Recognition of Actinomyces thioredoxin by an antibody Fv

The surface around the catalytic cysteines of Actinomyces thioredoxin poses an awkward chemical problem. Much of it is glycine, proline and loop backbone, interspersed with nonpolar side chains and fringed by positive charges. A binder has to cover the nonpolar parts while accommodating the polar groups among them.

Target sequence: MPHCKALRGDDFEVAVAASELPVVVDFWAAWCGPCRQIAPAVEELAQEMQAQARFYKVDVDANPDIARMHGIKTIPTFLVFRGNQVVHRFGGARPKAAMRQEILRTLR

Starting Fv: VH: QVQLQQSAAELARPGASVKMSCKASGYTFTDYIMHWIKQRPGQGLEWIGYIIPEFDFTEYNQKFRDKTTLTADKSSSTAYMQLSSLTSEDSAVYYCARNEFLKRDLDYWGQGTLVTVSA VL: QAVVTQESALTTSPGETVTLTCRSSTGAVITEKSANWVQEKPDHLFTGLIGGTSNRVPGVPARFSGSLIGDKAALTITGAQTEDEAIYFCALGGMGGAVFGGGTKLTVL

A model of the two together, with the target as the first chain:
């Protein structure tokens, strides 16, 4: 039962725009070794921070229009949303603590 | 036209450091990844590492982790590689190569920077 | 990745179809689909041909194509031309671990 849930097609707009909490979206692909490397840490963060943010992931191969709309050029890339606005973006296969700090920047 | 212009050849002594540049033009620098590759005379290619300028994120081949430092200056669209504690094993031509990450290619390459380490 | 293996040399003639191959000792070609093909011409002139195993770099002639054949990545030149005489490197592994093969010298007689 993952705390970082996959988003598809139309689910993206509803999940992001309606959330009362900030939304963290992990853009990834199956062929991306670094994406797979950090996936366990992202799931841990999703569980640990569930009172502070909602975590989702988007497969860029399955959702190329969403990736293009948000200017995703490299992966892994994380977007942080408040409502329908991107308030932060960061990327690379960073350690769990570093990813947490990037997300916490947007909660203050 | 995409162009990667690398800095001039370097002549250095053992133990020294050198820093070379790769100036990008003809594209949005922060939309792409920059890889660095080593070619020793008469040998093939070795991947050194990459930088994601948008995020100032680097990853290194383990062999080069203690040897190299990759940086980028977004305002000048320039990637840098510094080699430290030089030995004769570091004598090579070093290339920067652009990666359109989602296409998983290395489409454009710089002309190379020759580093010669001699006593 | 441990070792990436390519043919050391191949000879073809203008108009012929030739296929260069690239194999990882670990089989990573199949699992990652991240093979790169680059061309080296005299005086260290490198240009990218193929990325992501089959994606032709824009501007590369259509006679170059990339594919998987069994456990190998393949670069096929359909209708080779004299200017295709070059050294061809493959790289496997993608981000975080790319390994280059030793290169294939292609001669076009």
């Amino acid at each position: 039962m993952p705390h970082c849930k996959a988003l598809r097609g139309d689910d993206f707009e509803v999940a992001v725009a309606a959330s009362e909490l900030p939304v963290v979206v992990d853009f990834w692909a199956a062929w991306c070794g670094p994406c797979r490397q950090i996936a366990p840490a992202v799931e841990e963060l999703a569980q640990e921070m569930q009172a502070q943010a909602r975590f989702y992931k988007v497969d860029v191969d399955a959702n190329p229009d969403i990736a293009r709309m948000h200017g995703i050029k490299t992966i892994p890339t994380f977007l942080v949303f408040r409502g329908n606005q991107v308030v932060h973006r960061f990327g690379g296969a960073r350690p769990k603590a570093a990813m947490r700090q990037e997300i916490l920047r947007t909660l203050r | 036209q995409v162009q990667l212009q690398q800095s001039a050849a370097e002549l250095a002594r053992p133990g020294a450091s050198v820093k070379m540049s790769c100036k990008a033009s003809g594209y949005t620098f922060t939309d792409y990844i920059m890889h660095w590759i080593k070619q020793r005379p008469g040998q093939g290619l070795e991947w050194i590492g990459y930088i994601i300028p948008e995020f100032d994120f680097t990853e290194y081949n383990q062999k080069f982790r203690d040897k190299t430092t990759l940086t980028a200056d977004k305002s000048s669209s320039t990637a840098y590689m510094q080699l430290s504690s030089l030995t004769s094993e570091d004598s090579a031509v070093y290339y920067c190569a652009r990666n359109e990450f989602l296409k998983r290619d290395l489409d454009y390459w710089g002309q190379g920077t020759l580093v010669t380490v001699s006593a | 990745q441990a070792v990436v293996t390519q043919e050391s040399a191949l000879t073809t003639s203008p108009g012929e179809t030739v296929t260069l191959t690239c194999r990882s000792s670990t089989g990573a070609v199949i699992t990652e689909k991240s093979a790169n093909w680059v061309q080296e011409k005299p005086d260290h002139l490198f240009t990218g041909l193929i990325g992501g195993t089959s994606n032709r770099v824009p501007g590369v002639p259509a006679r170059f194509s990339g594919s998987l054949i069994g456990d190998k990545a393949a670069l096929t030149i359909t209708g080779a031309q004299t200017e295709d005489e070059a050294i061809y490197f493959c790289a496997l592994g993608g981000m975080g671990g790319a390994v280059f093969g030793g290169g294939t010298k292609l001669t076009v007689l």

All structures and outcomes here are computed, and none has been confirmed by experiment. Numbering is sequential along each chain. Binder residues are marked VH or VL, and unmarked residues belong to the target.

At the outset, CDR-H2 meets the R89–G91 strand and the G92–R94 loop, CDR-H1 meets K73 and T74, and CDR-H3 lies against W31 and the K73–I75 loop. Each trial mutates the reference, the best design so far, and its mutations are discarded unless the variant becomes the new reference.

Trial 1. VH I33Q and VH F57Y replace a CDR-H1 isoleucine resting on T74 and a CDR-H2 phenylalanine covering G92, A93 and R94. With both in place, the binder is predicted to underperform the reference. The glutamine only grazes T74, the tyrosine gives up R94, and contacts of VH F55 with R89 and VH L102 with W31 lapse. Both mutations add polarity, apparently without gaining a hydrogen bond to repay it.

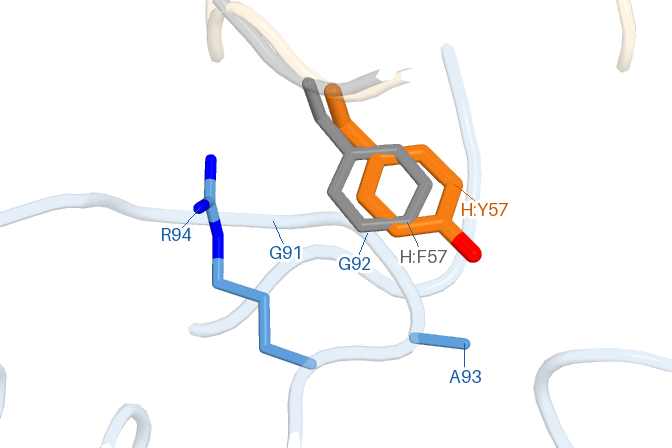
VH F57Y beside target G91–R94, with the old side chain gray, the new one orange and target residues blue. The close-ups each come from a single predicted structure, whose polar contacts are dashed; the text counts only contacts that most of the models share.

Trial 2. VH F55Y alters a CDR-H2 ring that lies along R89–G91, and VL M95R replaces a CDR-L3 methionine brushing P34 and I75. For this variant, the predicted strength of binding shrinks. The Fv settles differently: the tyrosine moves to P34, I75, P76 and G92 and hydrogen-bonds to the I75 backbone, while the salt bridge from VH E54 to R89 breaks. The new arginine sits near R36, so charge repulsion may contribute.

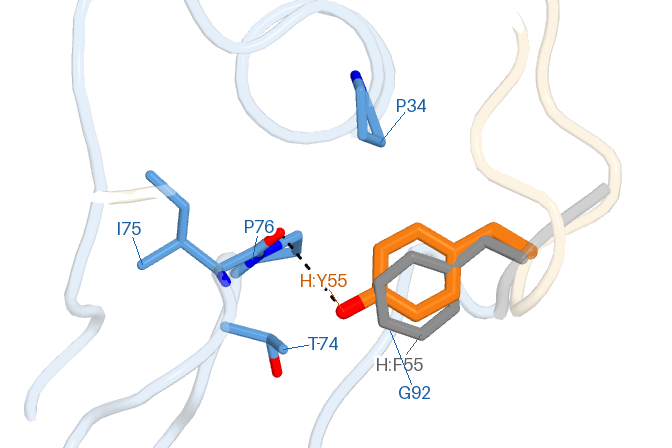
VH F55Y with target P34, T74–P76 and G92, the old binder laid onto the new pose.

Trial 3. VH F57S removes the ring over G92–R94, and VL G94I enlarges a CDR-L3 position with no lasting target contact. Carrying both, the binder is predicted to bind better than the reference, and replaces it. The serine skims G92 and A93, and the isoleucine stays off the target. Some neighboring contacts fade, but VH E59 gains P34, VH L102 gains V60 and VL M95 gains W31. The loops may seat better, through either mutation.

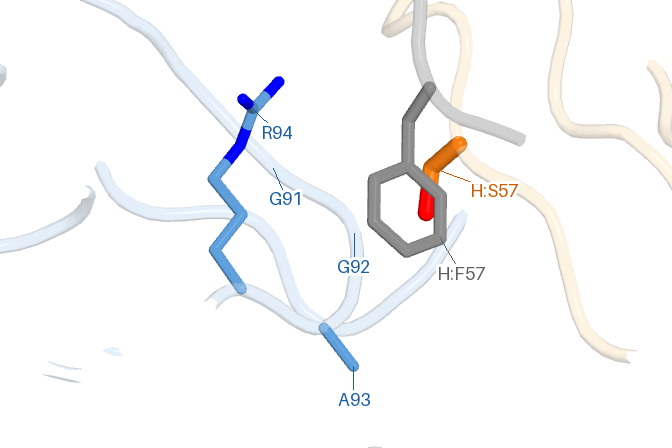
VH F57S beside target G91–R94.

Trial 4. VH E59F replaces the CDR-H2 glutamate against P34, and VH F101G strips a CDR-H3 ring from W31, T74 and I75. The variant's modelled grip is tighter than before, and it becomes the reference. The new phenylalanine keeps the P34 contact, while the glycine hardly reaches W31 and K73, and VH L102 leaves V60. The contacts do not explain the gain, although glycine may let the loop relax.

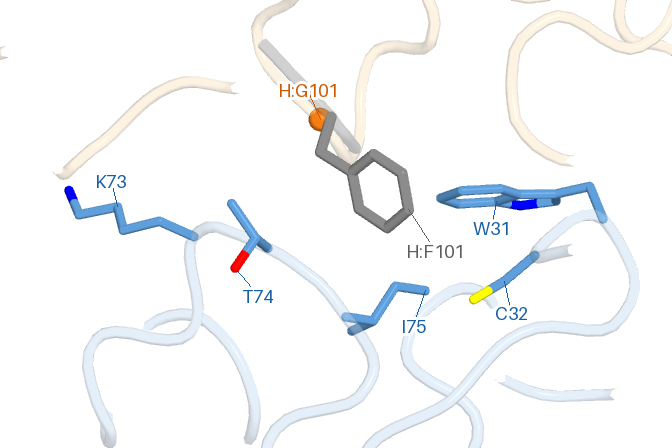
VH F101G with target W31, C32 and K73–I75.

Trial 5. VH D31G and VH E54A remove two carboxylates, one in CDR-H1 against K73 and one in CDR-H2 paired with R89. With these in place, the binder is predicted to underperform the reference by a wide margin. Little contact with K73 remains, the salt bridge is gone, and VL M95 loses a backbone hydrogen bond to G33. Acidic groups probably suit this basic rim, though their separate contributions are unknown.

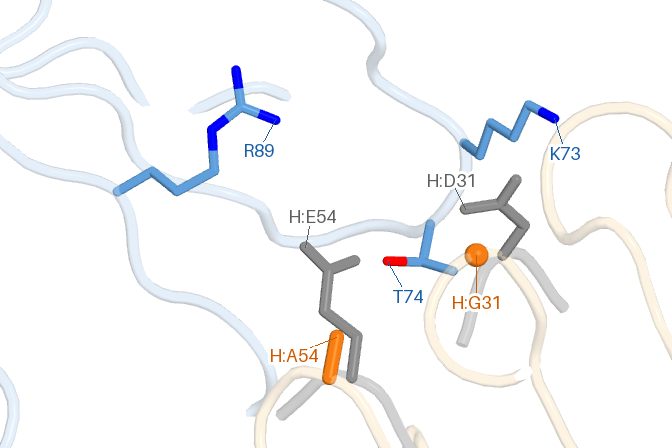
VH D31G and VH E54A with target K73, T74 and R89.

Trial 6. VH R104Y changes a CDR-H3 arginine lying against W31, and VL G96T changes a CDR-L3 glycine just touching G33. For this variant, the computed strength of binding shrinks sharply. Yet the tyrosine stays against W31 and hydrogen-bonds to it and to D61, and the threonine meets G33. Across the site, VH F55 loses its backbone hydrogen bond to R94, so the local gains may come at the cost of the overall fit.

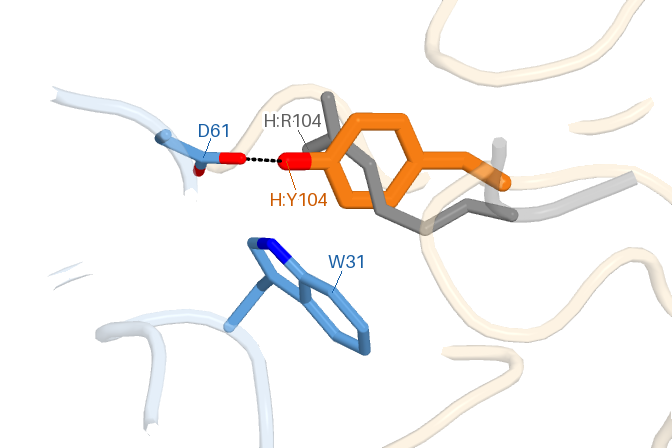
VH R104Y with target W31 and D61.

Trial 7. VH F55S removes the ring now touching T77, F90 and G91, and VH L102H replaces a CDR-H3 leucine against W31 and I75. Carrying both, the binder is predicted to bind far worse than the reference. No reliable arrangement of the complex emerges, so new contacts cannot be assigned. The loss of nonpolar surface from two loops is a plausible cause.

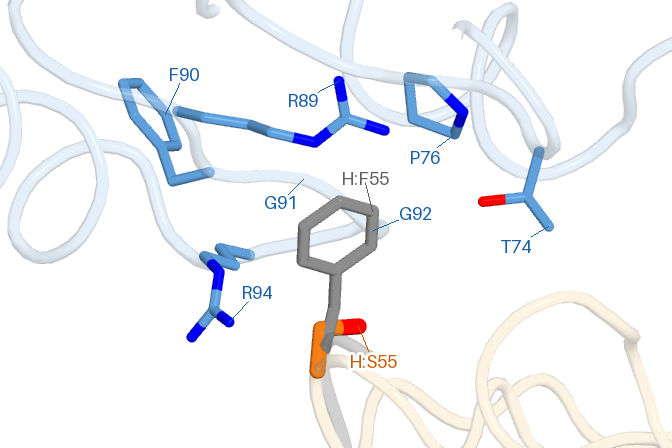
VH F55S with target T74, P76, R89–G92 and R94, the variant laid onto the earlier design's pose.

Trial 8. VH D31S takes the carboxylate away from K73, and VH F55R puts a cation in place of the ring on T77, F90 and G91. The variant's predicted grip is far looser than before. Its placement on the target is too uncertain to interpret. Both mutations make the binder more positive opposite a basic surface, and arginine probably substitutes poorly for the nonpolar ring.

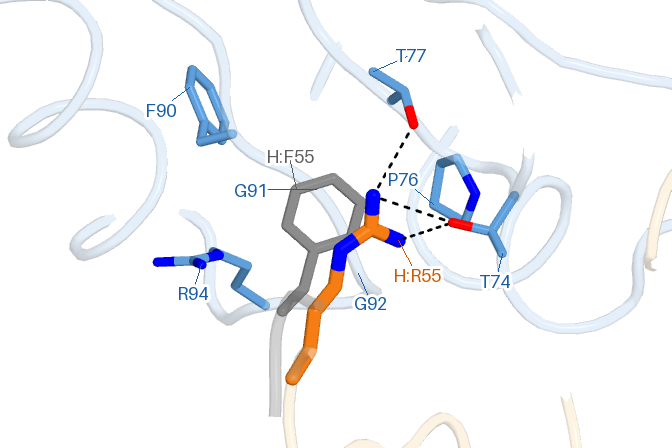
VH F55R with target T74, P76, T77, F90–G92 and R94.

Trial 9. VH I52V shortens a CDR-H2 side chain touching T74, and VH L102V shortens the leucine against W31 and I75. With both in place, the binder is predicted to underperform the reference. VH V52 still reaches T74, whereas VH V102 trades its packing for a backbone-to-backbone hydrogen bond with K73. That bond may not make up for the lost nonpolar contact.

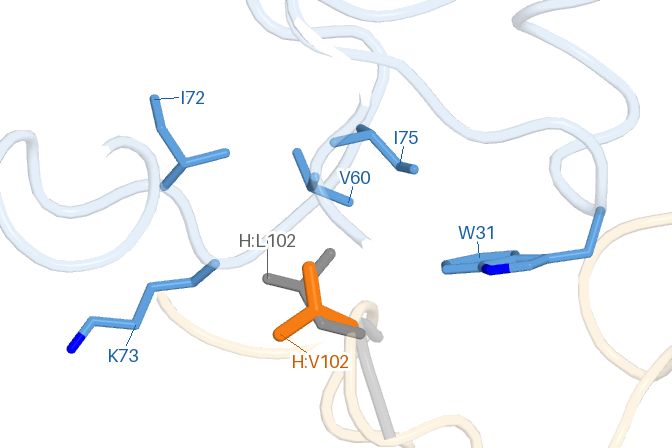
VH L102V with target W31, V60, I72, K73 and I75.

Trial 10. VH F59E restores glutamate at the position touching P34, and VH N99L changes a CDR-H3 residue with no persistent target contact. For this variant, the predicted strength of binding grows, and it becomes the reference. The glutamate also rests against P34, so that contact needs no ring, and the leucine stays clear of the target. The contacts leave the gain unexplained, though leucine might support CDR-H3 from within.

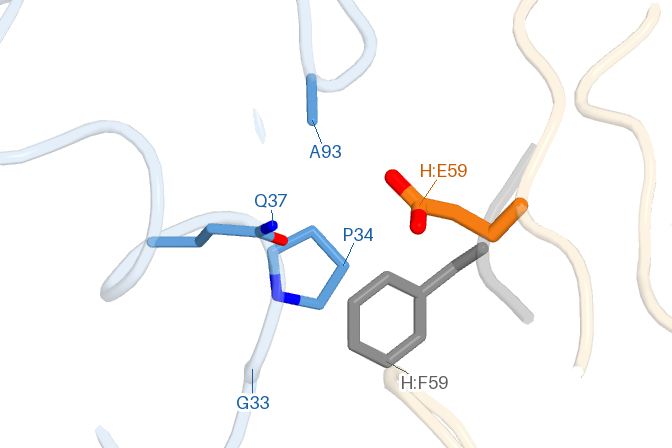
VH F59E with target G33, P34, Q37 and A93.

Trial 11. VH S57Y enlarges the serine skimming G91–A93, and VL M95N replaces the methionine that touches W31 and shares a backbone hydrogen bond with G33. Carrying both, the binder is predicted to bind much like the reference, which is retained. The tyrosine covers G92–R94 and hydrogen-bonds to the A93 backbone. The asparagine loses hold of the target, however, and VH E59 and VH F55 release P34 and R89, respectively. Gains and losses may cancel.

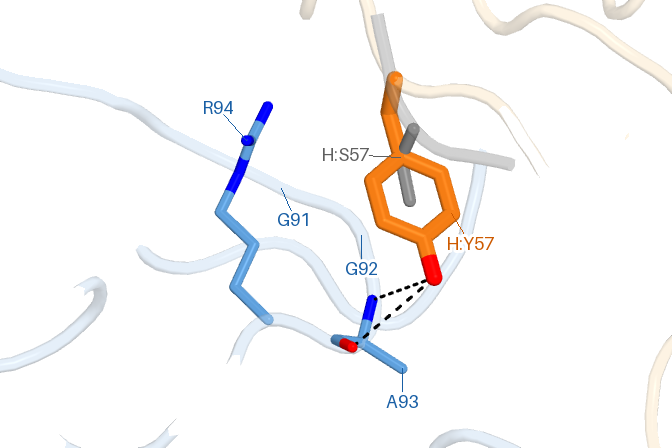
VH S57Y beside target G91–R94.

Trial 12. VH S57F and VH G101F restore the original rings where small residues lightly touch G91–A93 and the W31/K73 region, respectively. The variant's modelled grip is looser than before. The rings make broad contact, the first with G92–R94 and the second with W31, C32, T74 and I75. Meanwhile VH I52 loses T74, VH E59 loses P34 and VL M95 loses its bond to G33. The added bulk may hold these neighbors away.

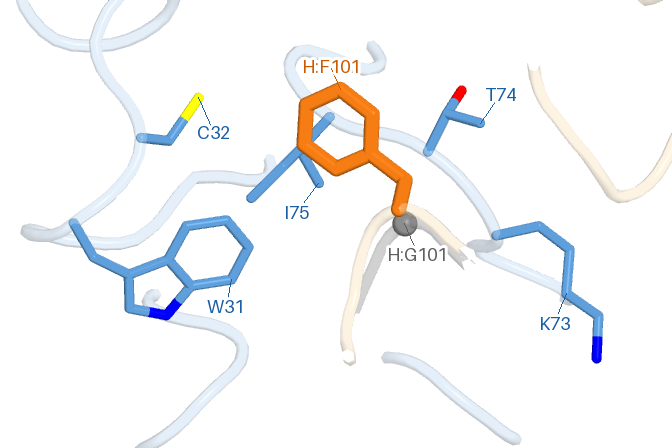
VH G101F with target W31, C32 and K73–I75.

Trial 13. VH F55G deletes the ring on T77 and R89–G91, and VH L102I moves the branch point of the leucine now against K73 and I75. With both in place, the binder is predicted to fall far short of the reference. It docks differently, with the glycine grazing G91–R94 and the isoleucine meeting V60, I72 and K73. The salt bridges from VH E54 to R89 and from VL E32 to R36 both break. The ring may normally fix the binder's orientation.

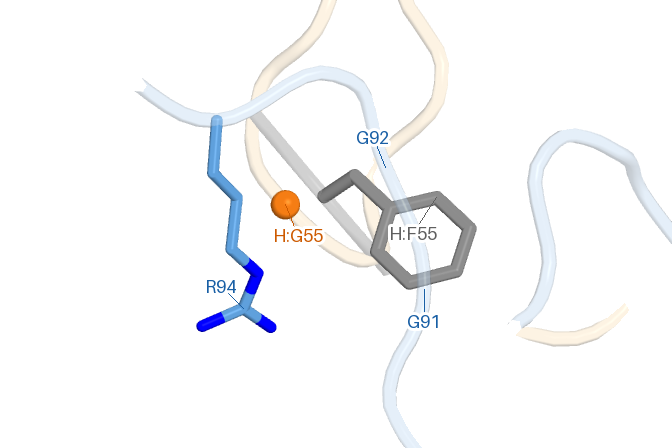
VH F55G with target G91, G92 and R94, the old binder laid onto the new pose.

Trial 14. VH F55L puts an aliphatic group in place of the ring on T77 and R89–G91, and VL M95R replaces the methionine at W31 and G33. For this variant, the predicted strength of binding shrinks greatly. No dependable binding geometry is found. Leucine may lack the flat face that suits this strand, but the arginine, which approaches R36 in trial 2, could equally be responsible.

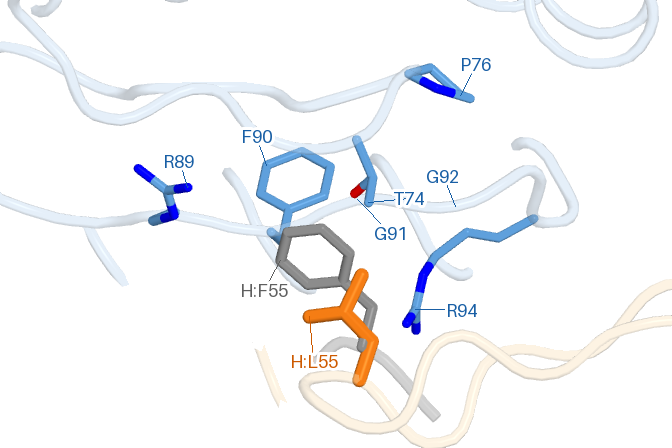
VH F55L with target T74, P76, R89–G92 and R94, the variant laid onto the earlier design's pose.

Trial 15. VH I52K replaces the isoleucine on T74, and VH G101Y enlarges the glycine near W31 and K73. Carrying both, the binder is predicted to bind far worse than the reference. Each new residue hydrogen-bonds to the I75 backbone, and the tyrosine also covers W31, T74 and I75. However, VH F55 loses R89 and its bond to R94, and VH E59 loses P34. Crowding, or the cost of bringing a charge into the interface, may outweigh the new bonds.

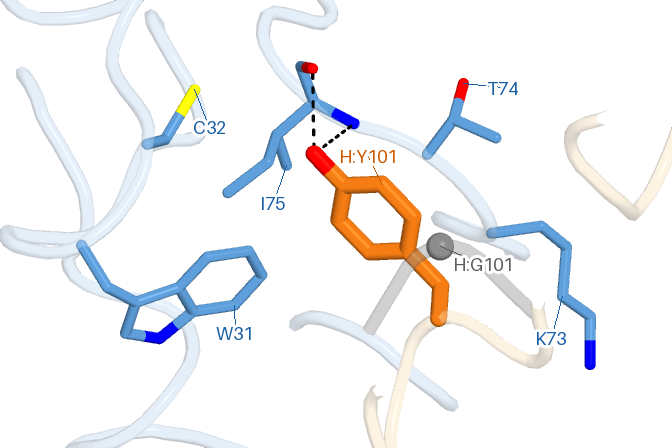
VH G101Y with target W31, C32 and K73–I75.

The best design overall comes from trial 10. It differs from the start by VH F57S, VH N99L, VH F101G and VL G94I, and is predicted to bind far better, with a confidently modelled interface.

Final Fv: VH: QVQLQQSAAELARPGASVKMSCKASGYTFTDYIMHWIKQRPGQGLEWIGYIIPEFDSTEYNQKFRDKTTLTADKSSSTAYMQLSSLTSEDSAVYYCARLEGLKRDLDYWGQGTLVTVSA VL: QAVVTQESALTTSPGETVTLTCRSSTGAVITEKSANWVQEKPDHLFTGLIGGTSNRVPGVPARFSGSLIGDKAALTITGAQTEDEAIYFCALGIMGGAVFGGGTKLTVL

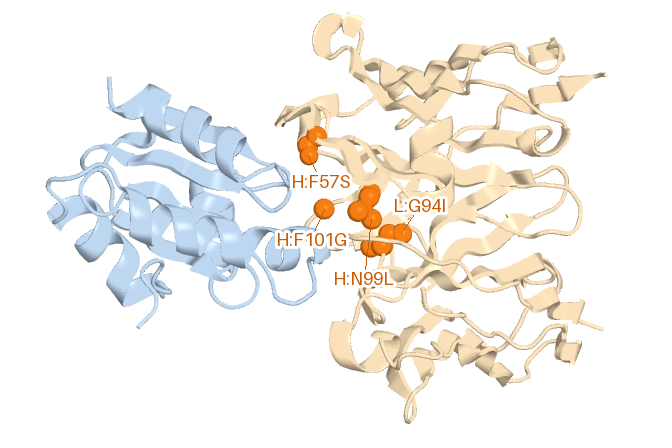
The final complex, with the target pale blue, the binder pale orange and side chains that differ from the start as orange spheres.

Because every trial pairs two mutations, preferences at single positions remain inferences. The predictions most consistently favor phenylalanine at VH 55, lying against T77 and R89–G91 with a backbone hydrogen bond to R94. They also favor keeping nonpolar side chains in the middle of the site: VH I33 and VH I52 against T74, and VH L102 against K73 and I75. W31 is met by VH R104 and VL M95, and P34 by VH E59. At the basic rim, the favored arrangement sets VH D31 by K73, VH E54 by R89 and VL E32 by R36.

Small residues suffice at VH 57 and VH 101, and the leucine at VH 99 and isoleucine at VL 94 are accommodated without lasting target contact. The predictions argue against removing the rim's acidic partners, adding positive charge at VH 52, VH 55 or VL 95, returning a ring to VH 101, and gaining local hydrogen bonds at the expense of the contacts made by VH F55.